# Side-chain swaps in a minibinder against YtxJ

The target was the bacillithiol system protein YtxJ from Bacillaceae.

Target sequence: MSQQKIITVEEFETIAQEQQTFLIFKASTTCNISEDAFVEYNTYMSKNESLPSYYLYVQEARPLSNHIAEKYGVRHQSPQVLYVQNGEVTWNESHWRITVDSLTKHIG

Starting binder sequence: SPLTLAKPDIAARRLEARLNKFSGPAAARTQVSLNRLKGMVRYMRAHHVSMKNERALEAFFALHDEVEEAIDRLEQ

Computed backbone of the complex, before any changes:
């Protein structure tokens, strides 16, 4: 699996400095909406292993989650996927709208 | 149907289980918001709202996220 868990703002900023294109997935613990979205996200990633991808749990990484929303000017949602290209979020989606189909349509 | 109530109802019930561990003014305010979320679930049931109804789901998601963030603050 290519997905890496991140927790801190420092980890994220290192990624953002070194990677032009990547995916961020925010999930909430104990949330069935997040559980459903995580299944879709993992399924998509199993077919797209070359795309750098990072996930966080909001409950253990709240400063990081807030930082991401502030940095890109994208309102926090959970679960939420954010597709970053060249320092900008070019697509994001949330909740039960995170599906293999929506990921494929907007990312490839 | 898969949308009838299982998923939105489960989401609201899971938030309630977390909130029930707290008391005080912040928890009481959060309970008011959670009661509104539960009311949305009842509304969606009564009107057979589909998971394809974007407006209804967006309203549900916004309130769900608001309640979850309030609970997160109580748990910190």
């Amino acid at each position: 699996m290519s997905q890496q868990k991140i927790i801190t703002v420092e980890e994220f900023e290192t990624i953002a400095q070194e990677q032009q294109t990547f995916l961020i997935f925010k999930a909430s613990t104990t949330c069935n909406i997040s559980e459903d979205a995580f299944v879709e996200y993992n399924t998509y990633m199993s077919k797209n292993e070359s795309l750098p991808s990072y996930y966080l749990y909001v409950q253990e990484a709240r400063p990081l989650s807030n930082h991401i929303a502030e940095k890109y000017g994208v309102r926090h949602q959970s679960p939420q996927v954010l597709y970053v290209q060249n320092g900008e979020v070019t697509w994001n989606e949330s909740h039960w709208r995170i599906t293999v189909d929506s990921l494929t349509k907007h990312i490839g | 149907s898969p949308l009838t109530l299982a998923k939105p109802d489960i989401a609201a019930r899971r938030l309630e289980a977390r909130l029930n561990k707290f008391s005080g003014p912040a928890a009481a305010r959060t309970q008011v918001s959670l009661n509104r979320l539960k009311g949305m679930v009842r509304y969606m049931r009564a009107h057979h709202v589909s998971m394809k109804n974007e407006r209804a789901l967006e309203a549900f998601f916004a309130l769900h996220d608001e309640v979850e963030e309030a609970i997160d603050r109580l748990e910190q």

All structures and outcomes here were computed, so each verdict reflects a predicted interface and not a measurement.

## Helix 3 at target S28, helix 1 at target D36

The first candidate made the swaps E68K+D72N in helix 3 of the starting binder, which served as the parent. E68 had hydrogen-bonded to target S28, while D72 had lain against target Q59 and R62, with a hydrogen bond to the former and a salt bridge to the latter. Predicted affinity fell sharply. The binder could no longer be placed reliably on the target. Removing two carboxylates probably disrupted this polar patch, though the cost of each swap could not be separated.

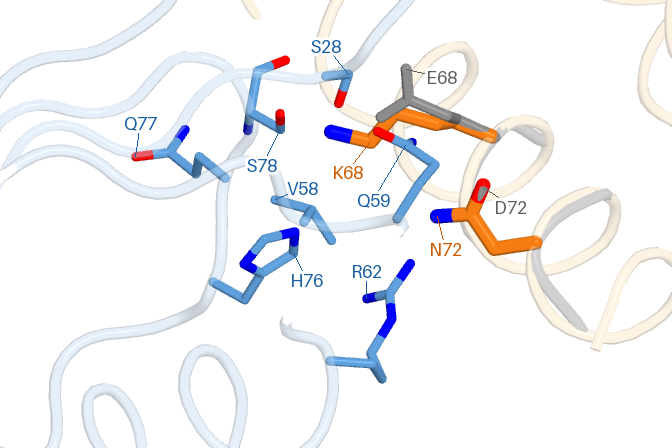
E68K+D72N laid onto the parent's pose near target S28, Q59 and R62, with old side chains gray, new ones orange and target residues blue. Only one of the repeated predictions is pictured each time, with dashes for its possible hydrogen bonds; the text goes by what most predictions agree on, which may be fewer bonds.

E68D alone shortened the binder's partner for target S28 by one methylene and kept its charge. It underperformed the parent badly in silico. D68 only grazed target S28 and T30. Binder R18 settled against T30, but R14 lost its hydrogen bond to that residue's backbone, and D72 stopped packing against target Q59. Charge alone seemed insufficient without glutamate's reach.

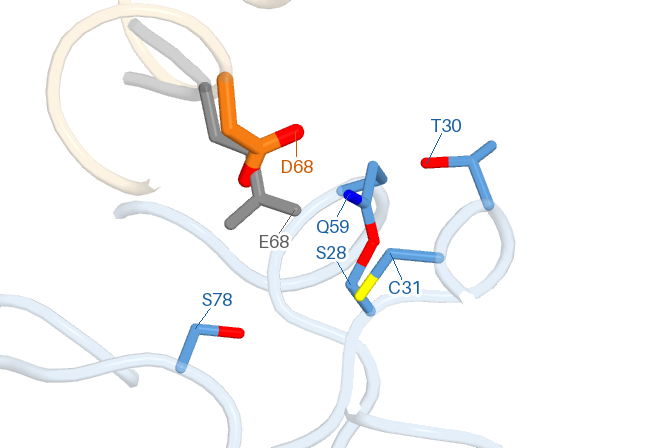
E68D beside target S28, T30 and Q59.

E68P replaced the same glutamate, the hydrogen-bond partner of target S28, with proline. Again the fall in predicted affinity was large. P68 made no lasting contact, and the links from binder R14 to the target T30 backbone and from D72 by packing to target Q59 were lost. New packing by binder K7, R18 and L57 did not compensate. Proline lacks a polar side chain and may also have strained helix 3.

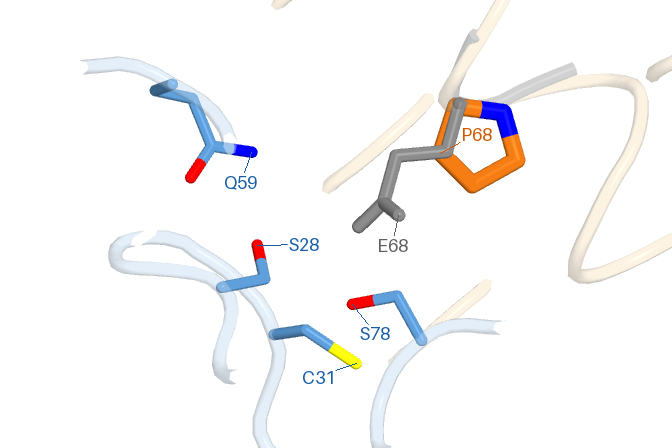
E68P with target S28, C31, Q59 and S78.

K7I+E68D combined the shorter acid opposite target S28 with a swap in helix 1. Binder K7 had made a backbone hydrogen bond with target N32, formed a salt bridge with D36 and rested on W96. The pair underperformed by a wide margin in silico and gave no dependable binding geometry. Since E68D had been very costly alone, this said little about isoleucine at position 7.

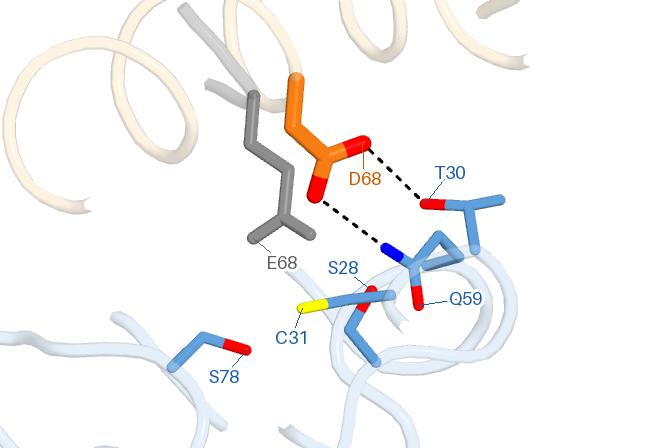
The E68D swap of K7I+E68D, near target S28, T30 and C31.

K7Q changed that lysine alone, putting a neutral amide where the salt bridge to target D36 had been. Predicted affinity was essentially unchanged, and the parent was retained. Q7 lost the salt bridge but kept the backbone hydrogen bond with target N32 and the contact with W96, suggesting that the charge pair contributed little.

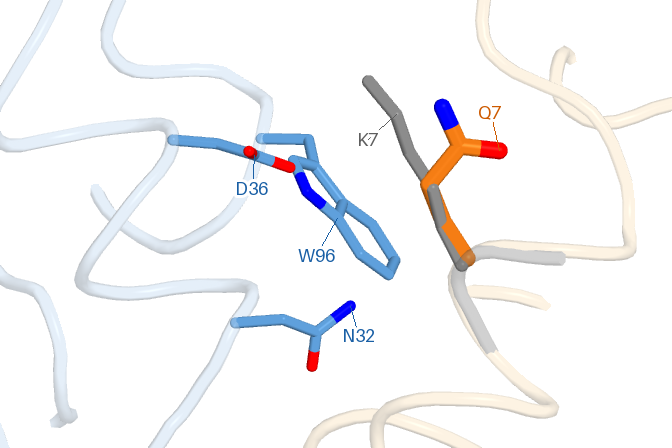
K7Q among target N32, D36 and W96.

E68I exchanged the binder's hydrogen bond to target S28 for a branched hydrophobic side chain. This candidate underperformed in silico, though less severely than E68D or E68P. I68 leaned on target C31, while the backbone hydrogen bonds linking binder A11 to target N32 and binder R14 to target T30 disappeared. The nonpolar contact may have repaid part of the loss, but the site appeared to prefer a long hydrogen-bond acceptor.

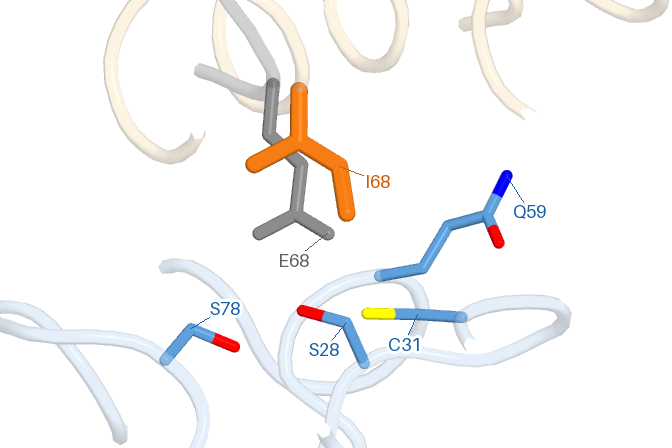
E68I next to target S28 and C31.

## Helix 1 along target T29 to I33

R18S trimmed a binder arginine that had only brushed target T29, T30 and Q59. Predicted affinity fell. S18 stayed marginally in touch with T30, and binder E68 gained a hydrogen bond to target S78, but R14 lost its bond to the target T30 backbone. R18 may have mattered indirectly, by helping to position R14 one helical turn away.

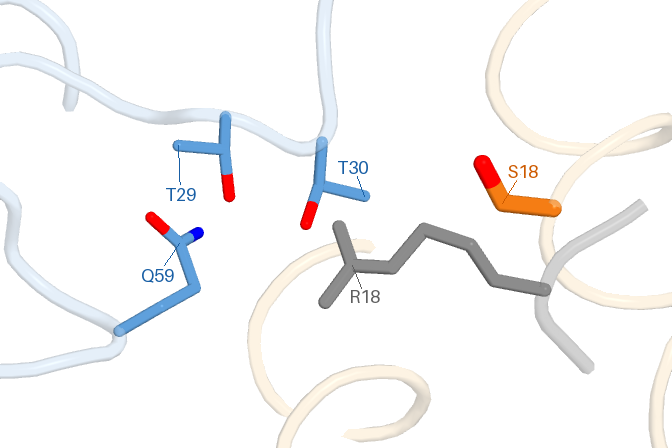
R18S facing target T29, T30 and Q59.

R18Y+E69Q put an aromatic ring at that lightly engaged position and neutralized binder E69, which had rested against target H76. The candidate underperformed the parent in silico. Y18 hydrogen-bonded to the target T29 backbone and lay against T30, Q69 scarcely reached H76, and binder R14 and H64 picked up target C31. However, R14 lost its hold on target T30 and N32, and K7 its backbone bond with N32. The new contacts seemed worth less than those displaced, although neither swap could be blamed alone.

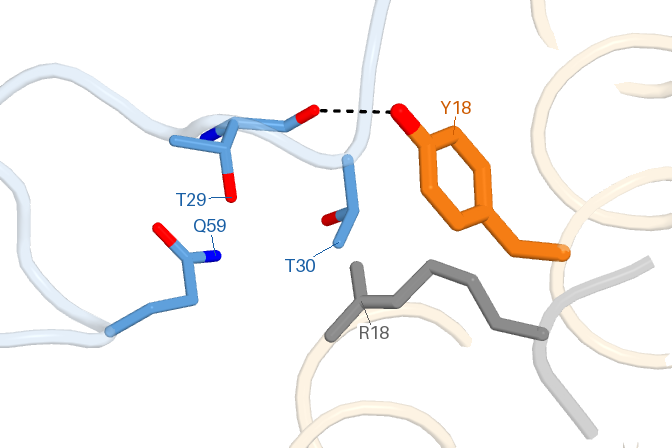
The R18Y swap of R18Y+E69Q, with target T29, T30 and Q59.

A11R+E54G altered helices 1 and 3 together. Binder A11 had sat against target I33 and shared a backbone hydrogen bond with N32, and E54 had formed a salt bridge with target R97. Predicted affinity fell steeply, and no trustworthy pose emerged. Arginine may have been too bulky for the alanine's place, while glycine removed a charge pair and could have loosened helix 3.

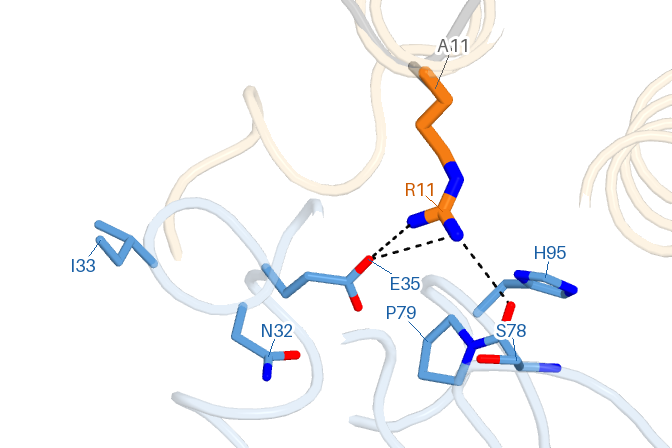
The A11R swap of A11R+E54G, near target N32, I33 and H95.

A11I+F61W enlarged both the alanine beside target N32 and I33 and the binder phenylalanine that had lain across target H95, W96 and R97. In silico, it heavily underperformed the parent. Its placement was too uncertain for contacts to be read. Overcrowding of a closely fitted surface was plausible, from either swap or both.

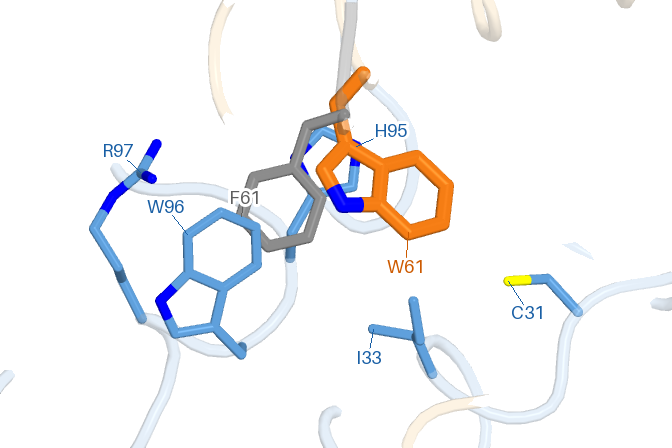
The F61W swap of A11I+F61W, with target I33, H95, W96 and R97.

## The flanks at target R97 and R62

E58D+A62R shortened a binder acid that had paired with target R97 and replaced an alanine that had no regular contact. Predicted affinity rose, and this candidate became the parent. D58 kept the salt bridge, while the binder's new R62 sat near target R75, a like charge. These contacts did not explain the gain, and neither swap was tested alone.

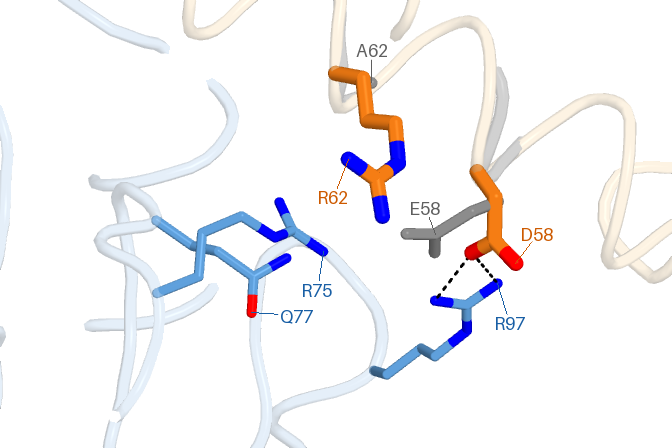
E58D+A62R with target R75, Q77 and R97.

A11P+Q76I was built on that new parent. Binder A11 had held its backbone hydrogen bond with target N32 and touched I33, whereas the terminal Q76 had only skimmed target R62. A large fall in predicted affinity followed. P11 pressed against target N32, I33 and W96 without the hydrogen bond, and I76 found no stable partner. Binder K7 also lost its contacts with target N32, D36 and W96. Proline, which has no backbone NH to donate, was the likelier cause, though it was not isolated.

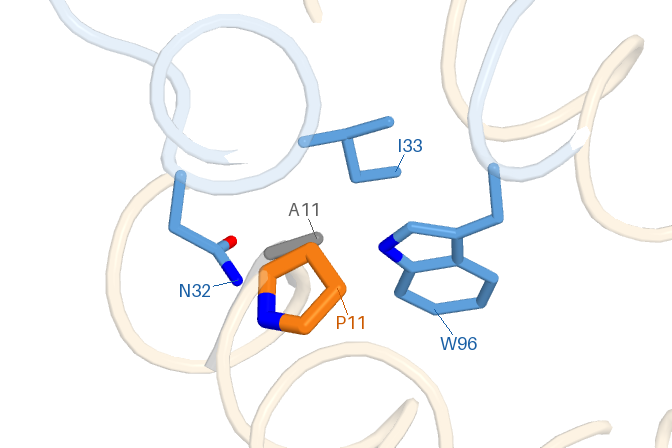
The A11P swap of A11P+Q76I, beside target N32, I33 and W96.

I10A+D58F shrank a binder isoleucine that had packed against target N32 and put a ring in place of the acid paired with target R97. It underperformed in silico. A10 hardly reached N32, and F58 lay against R97 with no salt bridge. Reduced packing, the missing charge pair or both could have accounted for the decline.

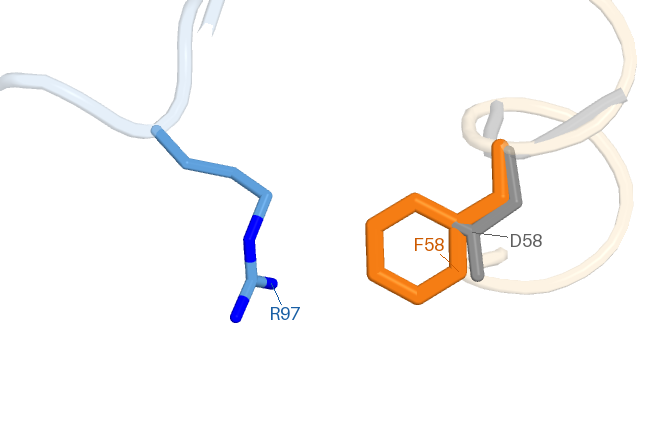
The D58F swap of I10A+D58F, with target R97.

D65E+E69A lengthened the binder aspartate that had hydrogen-bonded to target H95 and cut back E69, which in this parent had made only glancing contact with target R62 and H76. Predicted affinity fell far below the parent's. E65 bonded to target H76 instead of H95, and A69 had no consistent contact. Binder F61 gained target I33, but D58 lost its salt bridge to target R97. The longer acid may have shifted helix 3 by switching partners, although E69A could have contributed.

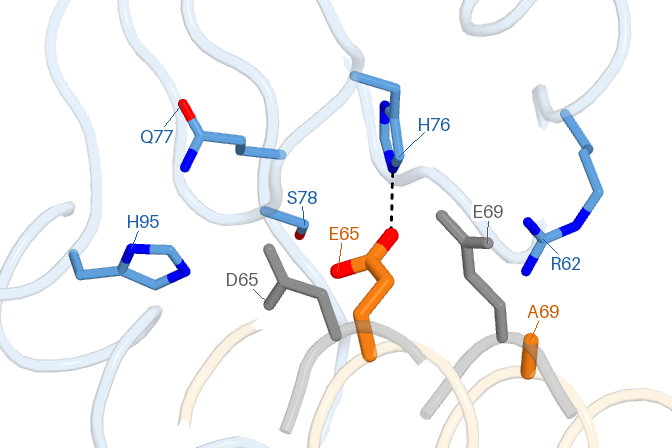
D65E+E69A near target R62, H76 and H95.

E54Q turned the binder glutamate that had formed a salt bridge with target R97 into an amide of similar size. The candidate outperformed the parent in silico and was carried forward. Q54 still engaged R97, now through a hydrogen bond. With binder D58 already supplying a counter-charge, a neutral partner may have been cheaper to desolvate, or may have eased repulsion between acids one turn apart.

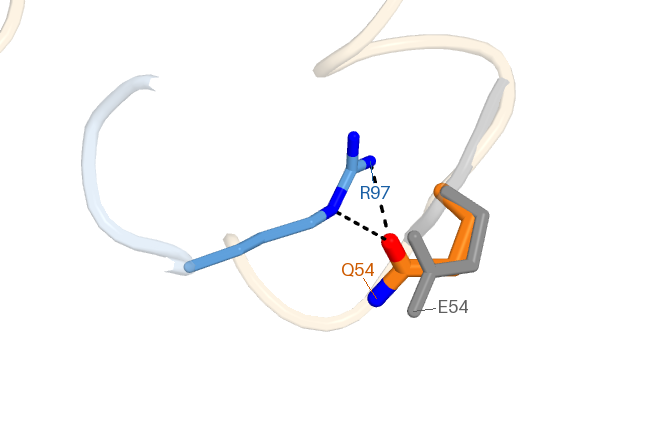
E54Q beside target R97.

P8L+E69D replaced a helix 1 proline that had rested on target W96 and shortened the glutamate at the fringe of target R62 and H76. Predicted affinity rose again, and both swaps entered the parent. D69 formed a salt bridge with target R62, while L8 made no persistent contact. Binder L57 now met target W96 and F61 met I33, and R73 came near the like-charged target R62. Binder K7 left W96, and A11 and H64 left I33. The new charge pair or the repacking could have supplied the gain, so the credit stayed with the pair.

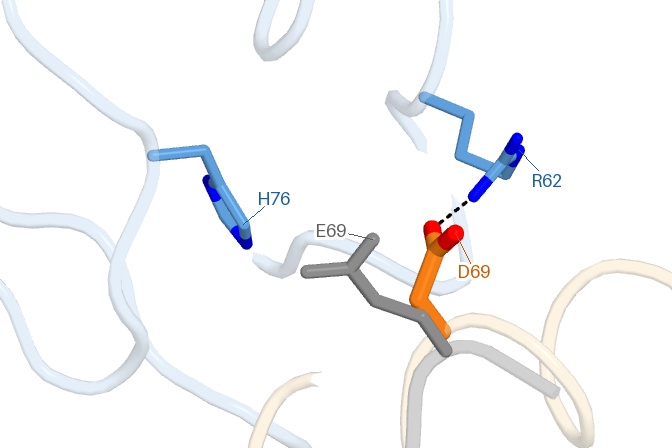
The E69D swap of P8L+E69D, with target R62 and H76.

## The surface around target W96

L57A cut down the binder leucine that had come to lie against target W96. The candidate roughly matched the parent in silico, and L57 was kept. A57 still touched W96, which suggested that a small nonpolar group was enough here.

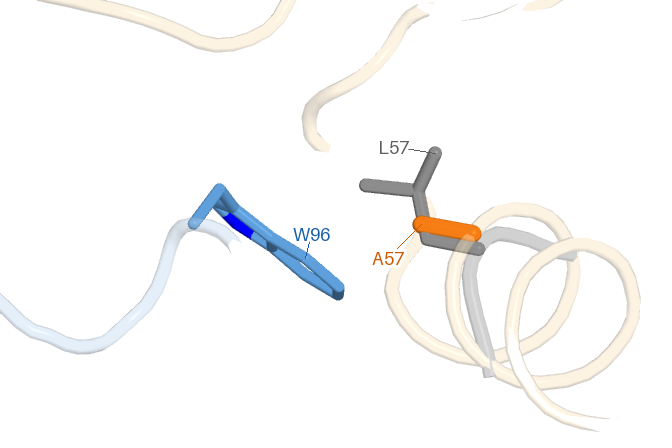
L57A next to target W96.

A11S+F61Y added a hydroxyl at each of two binder positions. A11 had made the backbone hydrogen bond with target N32, and F61 had nestled against target I33, H95 and W96. Predicted affinity fell sharply. Both new residues nevertheless kept those contacts, and at target R62 binder D72 gained a salt bridge as Q76 lost its packing. The contacts gave no clear explanation, though burying a hydroxyl without a partner could have been costly.

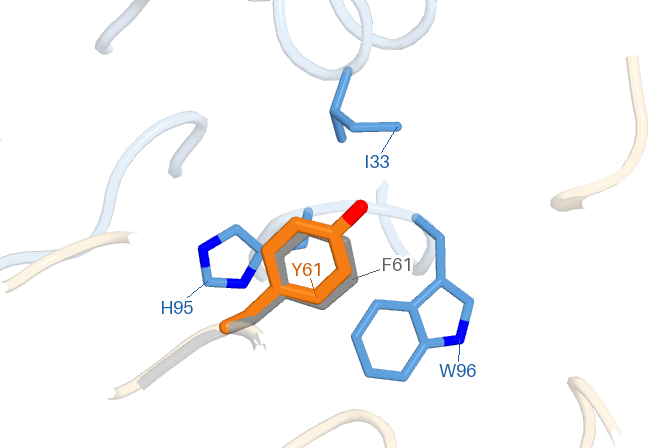
The F61Y swap of A11S+F61Y, among target I33, H95 and W96.

L3E placed an acid in the binder's N-terminal loop, where leucine had leaned on target W96. It underperformed the parent greatly in silico. E3 made no sustained contact, and binder T4, K7 and L8 gathered against W96 instead. They apparently could not replace the hydrophobic cover that L3 had given the indole ring.

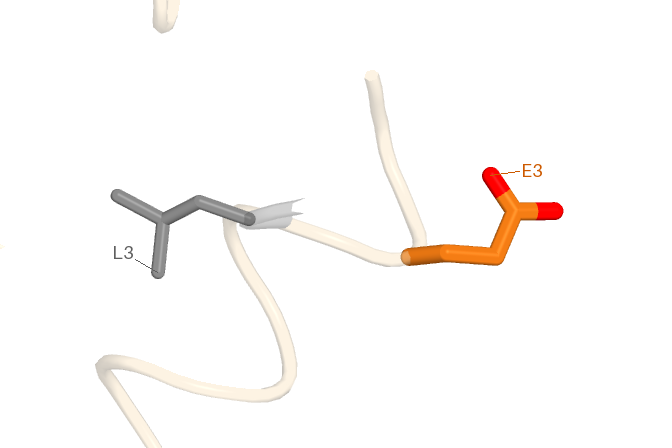
L3E, with the parent binder laid onto the candidate's pose.

## What the YtxJ surface favored

The best design carried P8L+E54Q+E58D+A62R+E69D. It far outperformed the starting binder in silico, and its interface was predicted with confidence.

Final binder sequence: SPLTLAKLDIAARRLEARLNKFSGPAAARTQVSLNRLKGMVRYMRAHHVSMKNQRALDAFFRLHDEVEDAIDRLEQ

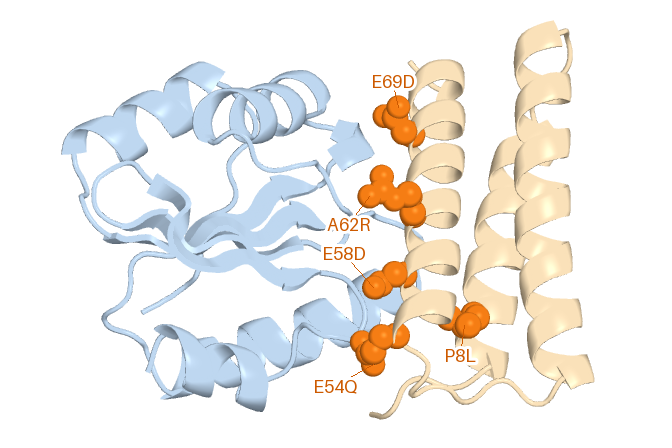
The whole final complex, with the target pale blue, the binder pale orange and side chains that differ from the start as orange spheres.

The predictions favored a helix 3 bearing polar side chains of suitable length. The clearest preference was for binder E68 opposite target S28, where shorter, hydrophobic and proline replacements all lowered predicted affinity. Target R97 was best served by a neutral amide at binder position 54 alongside an acid at 58. Aspartates at 65, 69 and 72 met target H95, R62 and Q59 respectively, although these positions were only varied in double swaps.

On helix 1, the predictions favored a small alanine at position 11, with its backbone bond to target N32, and arginines at 14 and 18. Every candidate seen to lose the bond from binder R14 to the target T30 backbone underperformed in silico. Around target W96, the favored cover was nonpolar, from binder L3 and F61. Position 57 tolerated alanine, and position 7 tolerated glutamine.

The predictions argued against replacing binder E68, trimming R18 or putting an acid at position 3. With less certainty, because the swaps came in pairs, they also disfavored bulk or proline at 11, a larger or more polar ring at 61 and a longer acid at 65. Even swaps that kept the charge could move predicted affinity a long way, so reach appeared to matter as much as charge on this surface.